Designing an antibody Fv against a J domain-containing protein

The target was a J domain-containing protein from Candidatus Altarchaeota: MESDNFEQIDKARKSLNLGETATLKEIKEAYRELVKRYHPDRYKGRKKKEFEERMKEINKAYKLIMEYCENYRYSFTKKGVEDFYSKYMKGFQEDWMWGPGKENKEIKKDDYRGI

The starting Fv, with VH and VL each numbered sequentially, was: VH: EVQLVESGGGLIQPGGSLRLSCVVSGFKVSDYAMSWIRQAPGKGLEWVSVIDGADFIDYADSVKGRFTISRDSSQNTLYLQMNSLRAEDTAVYYCARYHKGLDAWGQGTLVTVSS VL: DIQMTQSPSPLSASVGDRVTITCQASQDIEDDLNWYQQKPGKAPKLLIHDATTLQAGVPSRFSGSGSGTDFTFTISSLQPEDIATYYCQQSYDVSLTFGGGTKVEIK

The two are predicted to dock like this:
Amino acid sequence: MESDNFEQIDKARKSLNLGETATLKEIKEAYRELVKRYHPDRYKGRKKKEFEERMKEINKAYKLIMEYCENYRYSFTKKGVEDFYSKYMKGFQEDWMWGPGKENKEIKKDDYRGI
Amino acid sequence: EVQLVESGGGLIQPGGSLRLSCVVSGFKVSDYAMSWIRQAPGKGLEWVSVIDGADFIDYADSVKGRFTISRDSSQNTLYLQMNSLRAEDTAVYYCARYHKGLDAWGQGTLVTVSS
Amino acid sequence: DIQMTQSPSPLSASVGDRVTITCQASQDIEDDLNWYQQKPGKAPKLLIHDATTLQAGVPSRFSGSGSGTDFTFTISSLQPEDIATYYCQQSYDVSLTFGGGTKVEIK
Repeated sequence: MESDNFEQIDKARKSLNLGETATLKEIKEAYRELVKRYHPDRYKGRKKKEFEERMKEINKAYKLIMEYCENYRYSFTKKGVEDFYSKYMKGFQEDWMWGPGKENKEIKKDDYRGI
Repeated sequence: EVQLVESGGGLIQPGGSLRLSCVVSGFKVSDYAMSWIRQAPGKGLEWVSVIDGADFIDYADSVKGRFTISRDSSQNTLYLQMNSLRAEDTAVYYCARYHKGLDAWGQGTLVTVSS
Repeated sequence: DIQMTQSPSPLSASVGDRVTITCQASQDIEDDLNWYQQKPGKAPKLLIHDATTLQAGVPSRFSGSGSGTDFTFTISSLQPEDIATYYCQQSYDVSLTFGGGTKVEIK
């Protein structure tokens, strides 16, 4: 029962090939990609069995990450909303104005509330 | 800025061993699936090996049992240990990150296996 | 192993021509196909992932289409800087098999 929650989350995000920050969209995209690539039906023999076990690991990691995200409390206070949009506008300016959709770029000095 | 720099290539006799290094910056080597790709002189690209964020490892049949991929998160470095080298292993060896394709490559290091 | 067959190779065309390269997979790989450009003496560069999605910064004259077993890479108007070898690569499974490459030359 007693386990380092950070170590569990850190292992889970690595299992999904995620960096130290990710949006919910990026988490879902990473999961979809792994489920496709490691799907046991794409393989035969020993590799099929091996990837059945890998798929269990992927699903466990996704469940843990999604539980973390789903239980995160977002602030709807003026300060909380303004703090988020200050970082959001800065991140878009670094990528380009008003246009998400560039490659996945980590915002290194963020103090996001876990989005 | 994402950057990958390979080193450790050189001239070696058949049966010899060589260790390639790939130092990465701009991302953590442990957060993404990382691959080695090689290209024999005048030939096409050949995938060699992968290690993903959960330390799942796979190899091309042509190198299985002779090559070992690994990484050192503290030095942010990917490795390829190459044993029992053969003339057909002569190639430029690239390290690459997988993130919706092999989206970042080093410039490669030349390995020449010749008597 | 999933085999990837590219054609034509080589390919000669004039500046301004529409260039088409095809890639055929030995089995259904859905849309799990990527395209790379490699200029002489340089590392490959990812242009297109998942059959149709352009990487950021890649000129819009490059495009990809197809799914299943048959894929097409198109340069709508060939430029001198597009002289390179182009590779398809499946990402359907972990073994990331490349096609044999298509060298594009100017006539």

All structures and changes in binding came from computation, and none was measured.

The first trial made VL p.Asp93Ser in CDR-L3. Versus the starting design, the variant was predicted to be the stronger binder, and it became the template, the best design so far. Aspartate had rested against target Tyr43, whereas serine only grazed Tyr43 and Arg37. No added contact explained the gain, though a neutral group may be cheaper to shield from water than a carboxylate.

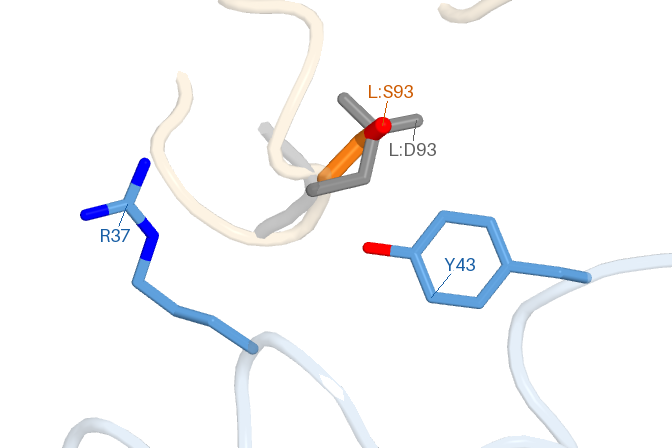
VL p.Asp93Ser near target Arg37 and Tyr43, with the old side chain gray, the new one orange and target residues blue. Throughout, dashed lines are the polar contacts of just the one model drawn; the description keeps to bonds found in a majority of the models.

With VL p.Val94Tyr, the Fv was predicted to engage the target less strongly than the template did. Valine had lain against target Tyr38 and Phe51, its backbone hydrogen-bonded to Tyr43. The variant could not be placed reliably, so the cause remained unclear.

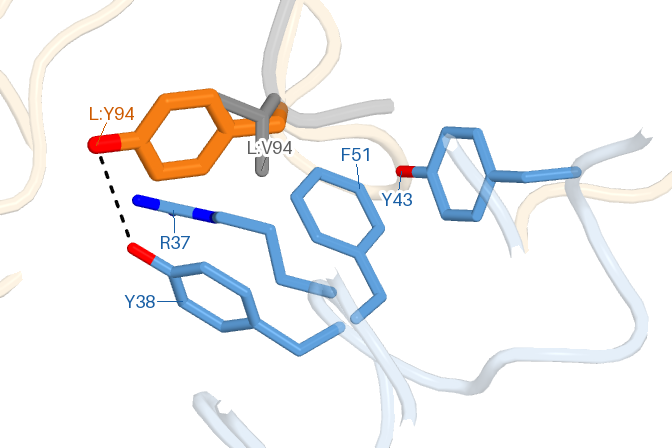
VL p.Val94Tyr with target Arg37, Tyr38, Tyr43 and Phe51.

For VH p.Tyr32Asp, in CDR-H1, the computed affinity was lower than the template's. Tyrosine had only brushed Asn17 and Gly19 in a target loop. A short, charged side chain might suit that spot poorly, but the variant's binding geometry was too uncertain to tell.

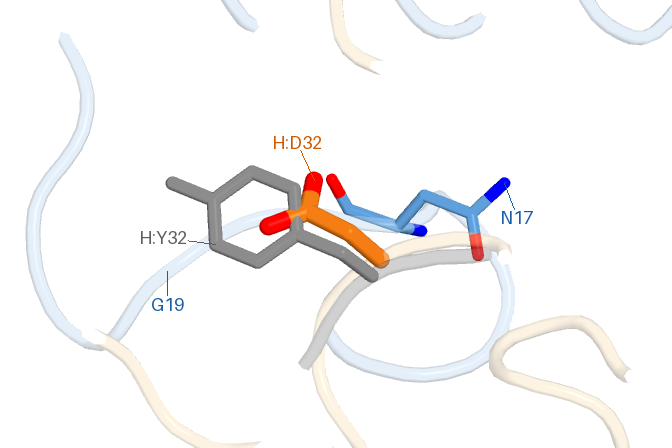
VH p.Tyr32Asp, overlaid on the earlier pose, with target Asn17 and Gly19.

The double variant VH p.Lys100His + VL p.Leu96Lys was predicted to be affinity-lowering. VH Lys100 had formed a salt bridge with target Glu29, and VL Leu96 had lightly touched target Arg37. No dependable pose emerged. Mostly uncharged histidine could have weakened the bridge, and lysine could have repelled the arginine, but the effects were not separated.

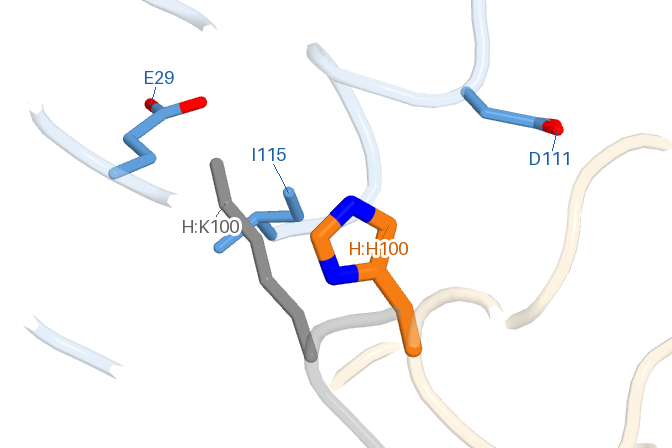
VH p.Lys100His with target Glu29, Asp111 and Ile115.

Given VH p.Asp31Arg, the variant was expected to roughly equal the template, which was retained. Aspartate's salt bridge to target Arg13 disappeared, and arginine lay along target Leu18 and Gly19 in a shifted pose. VH Lys28 lost its bridge to target Glu20, while VH Lys64 no longer sat near the like-charged target Lys47. Gains and losses may have cancelled.

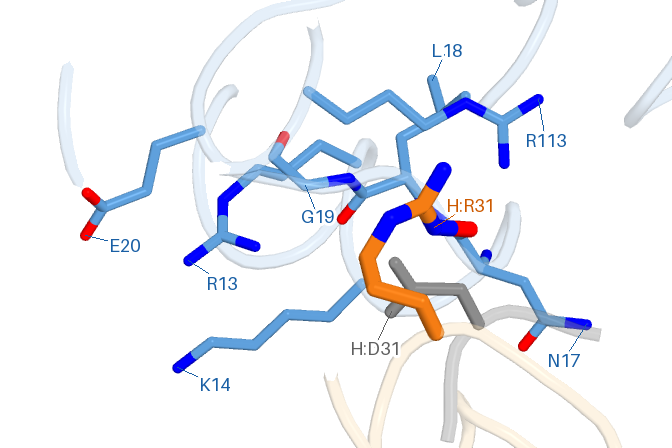
VH p.Asp31Arg with target Arg13, Asn17, Leu18, Gly19 and Glu20.

Versus the template, VL p.Glu30Met + p.Tyr92Trp was predicted to be the weaker binder. Both original residues had held target Arg42, Glu30 by a salt bridge and Tyr92 by packing and a backbone hydrogen bond. Methionine cannot pair charges and tryptophan needs more room, but without a trustworthy pose or separate variants, neither could be singled out.

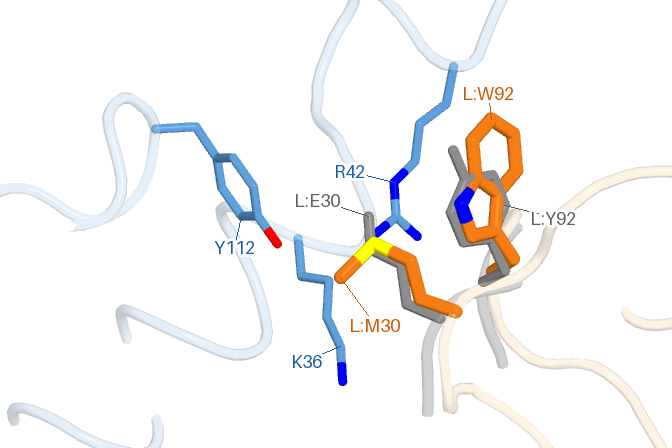
VL p.Glu30Met + p.Tyr92Trp with target Lys36, Arg42 and Tyr112.

The VH p.Tyr32Gln variant engaged the target more strongly in the prediction and became the template. Tyrosine's glancing contact gave way to a hydrogen bond with the backbone of target Asn17. Glutamine is neutral, reaches further than aspartate and can donate hydrogen bonds, which plausibly explained why the two polar replacements fared differently.

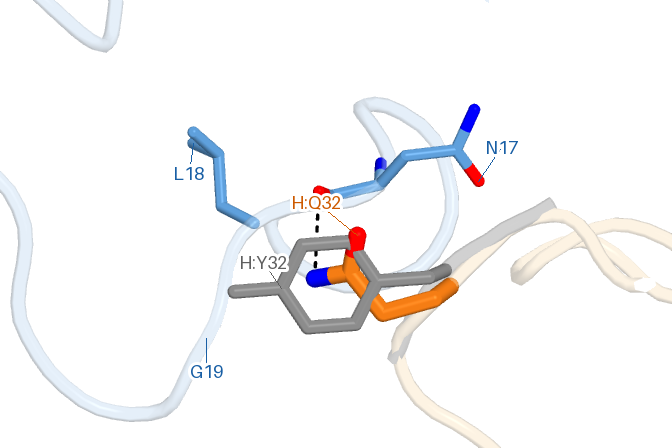
VH p.Tyr32Gln with target Asn17, Leu18 and Gly19.

For VH p.Tyr98Thr + VL p.Val94Tyr, the computed affinity was far lower than the template's. In CDR-H3, VH Tyr98 had lain against target Arg37, which threonine scarcely reached. VL Tyr94 kept valine's contacts and added Arg37. Elsewhere, VL Tyr92 gained a hydrogen bond to target Arg42 and VL Ser93 settled against target Tyr43, but VL Asp32 lost its salt bridge to Arg42. Losing the VH ring may have mattered, although either substitution could have contributed.

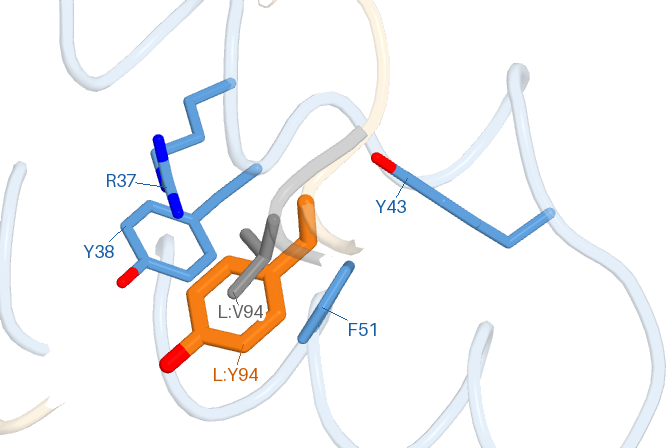
VL p.Val94Tyr with target Arg37, Tyr38, Tyr43 and Phe51.

The variant VL p.Val94Tyr + p.Ser95Ala was predicted to be affinity-enhancing, and both substitutions entered the template. Tyr94 again added target Arg37 to valine's contacts with Tyr38, Phe51 and Tyr43. Ala95 skimmed target Lys47, where serine had made no lasting contact. VH Tyr98 gained a hydrogen bond to Arg37, and VL Ser93 rested against Tyr43.

A large ring could suit this aromatic patch, yet tyrosine alone had lost on an earlier template. Its value apparently depended on context, perhaps Ala95 or the intervening VH Gln32, so the credit belonged to the pair.

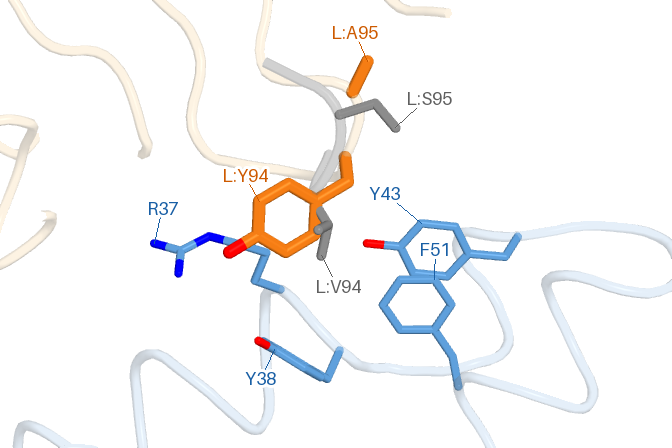
VL p.Val94Tyr + p.Ser95Ala with target Arg37, Tyr38, Tyr43 and Phe51.

Given VH p.Tyr98Ala, the variant was expected to fall short of the template. Alanine lost both the packing and the hydrogen bond with target Arg37, and VL Asp50 came near the like-charged target Glu33. Together with the threonine variant, this suggested that VH position 98 needed a side chain large enough to meet the arginine.

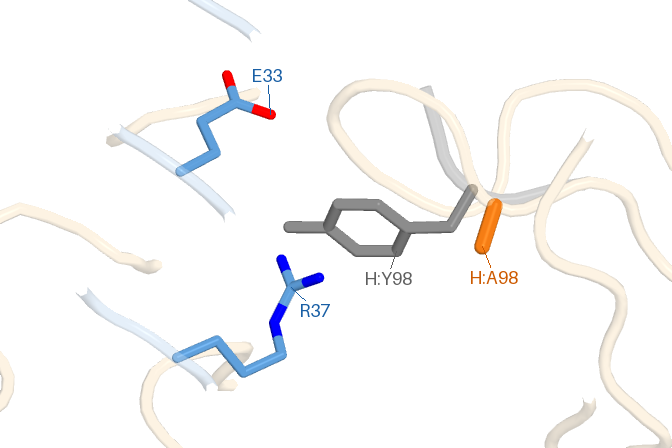
VH p.Tyr98Ala with target Glu33 and Arg37.

Versus the template, VL p.Ser93Ala was predicted to be about as good a binder, and serine stayed. Both residues nestled against target Tyr43, so the hydroxyl seemed dispensable and a small neutral side chain sufficient.

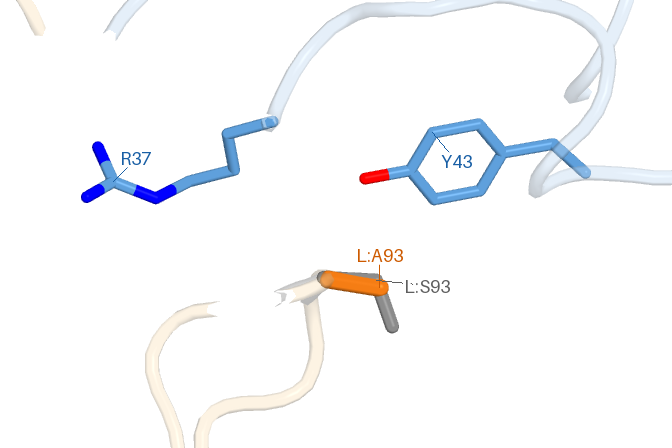
VL p.Ser93Ala with target Arg37 and Tyr43, the old binder overlaid on the new pose.

With VH p.Asp31Ala + VL p.Ser91Asp, the modelled Fv engaged the target far less strongly than the template did. VH Ala31 gave up the salt bridge to target Arg13 and only skimmed Asn17, Leu18 and Gly19, while VH Gln32 lost its bond to the Asn17 backbone. VL Asp91 lacked serine's backbone hydrogen bond to target Arg37 and formed no salt bridge in return. Since VH Arg31 had been tolerated earlier, losing the Arg13 bridge was probably not the whole explanation.

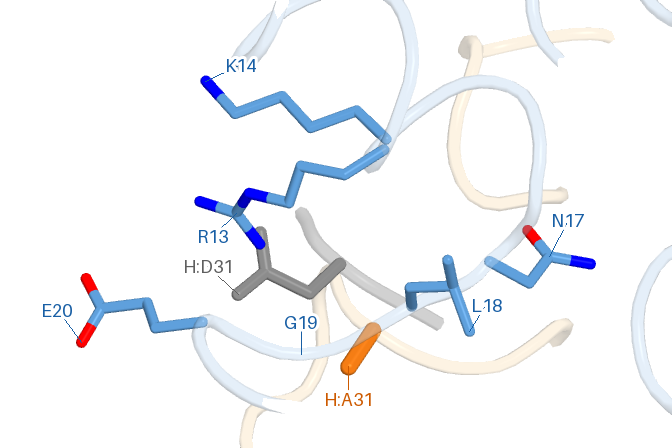
VH p.Asp31Ala with target Arg13, Asn17, Leu18, Gly19 and Glu20.

For VH p.Asp52Arg, in CDR-H2, the computed affinity was far below the template's. Aspartate had made a hydrogen bond to target Tyr38 and a salt bridge to target Arg54. The variant's placement was unresolved, but a long positive side chain would presumably crowd this site and repel Arg54.

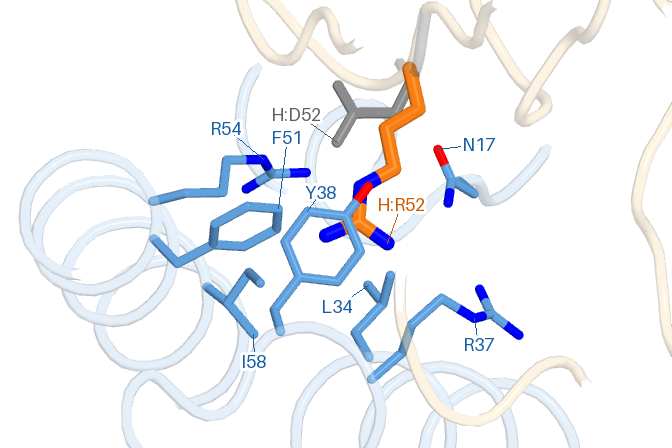
VH p.Asp52Arg, overlaid on the earlier pose, with target Asn17, Arg37, Tyr38, Phe51 and Arg54.

The variant VL p.Ser93Gly was predicted to be affinity-lowering. Serine's packing against target Tyr43 dwindled to faint contact with Tyr43 and Arg37. Although VL Tyr94 gained packing with Tyr43 and target Lys47, VH Asp52 lost its bond to target Tyr38 and VH Asp58 approached the like-charged target Glu50. Glycine lacks the beta carbon shared by serine and alanine, and may have loosened the loop.

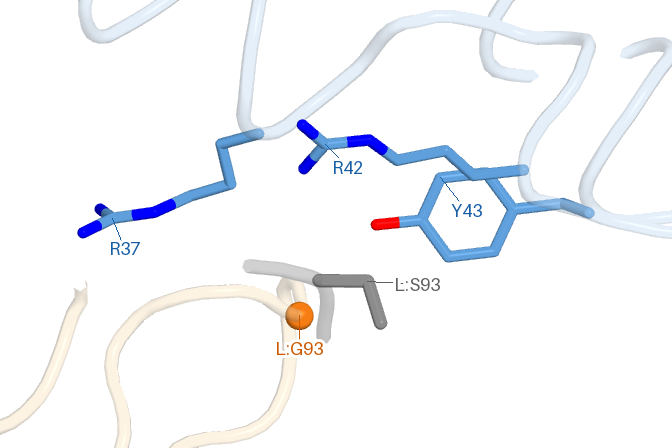
VL p.Ser93Gly with target Arg37, Arg42 and Tyr43.

Given VH p.Asp58Gly, the variant was expected to fall far short of the template. The salt bridge to target Lys47 vanished, as did packing between VH Phe56 and target Glu50 and between VL Tyr94 and target Phe51. The aspartate thus appeared both to pair a charge and to steady its neighbours.

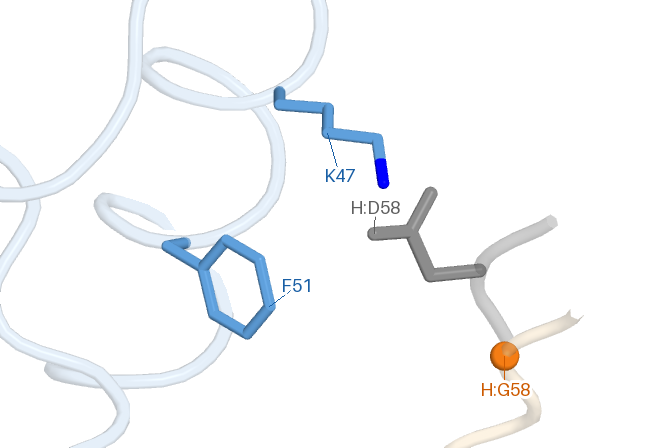
VH p.Asp58Gly with target Lys47 and Phe51.

The best design overall carried VH p.Tyr32Gln + VL p.Asp93Ser + p.Val94Tyr + p.Ser95Ala. It was predicted to bind far better than the starting Fv, with moderate confidence in its interface.

Its sequence was: VH: EVQLVESGGGLIQPGGSLRLSCVVSGFKVSDQAMSWIRQAPGKGLEWVSVIDGADFIDYADSVKGRFTISRDSSQNTLYLQMNSLRAEDTAVYYCARYHKGLDAWGQGTLVTVSS VL: DIQMTQSPSPLSASVGDRVTITCQASQDIEDDLNWYQQKPGKAPKLLIHDATTLQAGVPSRFSGSGSGTDFTFTISSLQPEDIATYYCQQSYSYALTFGGGTKVEIK

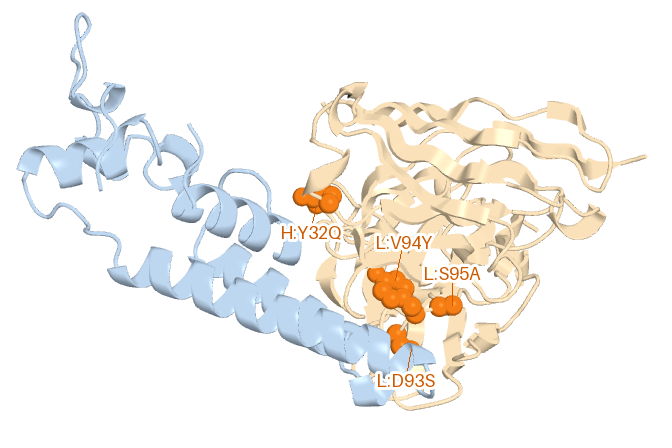
The final complex, with the target pale blue, the binder pale orange and side chains that differ from the start as orange spheres.

Overall, the predictions favored acidic side chains facing the target's basic helical residues, most clearly VH Asp52 at Arg54 and VH Asp58 at Lys47. VL Glu30, Asp31 and Asp32 gathered around target Lys36, with Glu30 also reaching Arg42, and VH Lys100 paired with target Glu29, though none of these was tested alone.

They also favored aromatic rings at the centre: VH Tyr98 against target Arg37, VL Tyr92 against Arg42, and VH Phe56 and VL Tyr94 against Tyr38 and Phe51, with Tyr94 helping only in the design that also had VL Ala95. The target's loops were best met by a neutral amide at VH 32 for the Asn17 backbone, and by serine or alanine at VL 93 for Tyr43.

The changes to avoid were reversing the charge at VH 52, shrinking VH 98, placing glycine at VH 58 or VL 93, and putting aspartate at VH 32 or VL 93. Even on this largely basic surface, negative charge appeared useful only where it formed a specific pairing.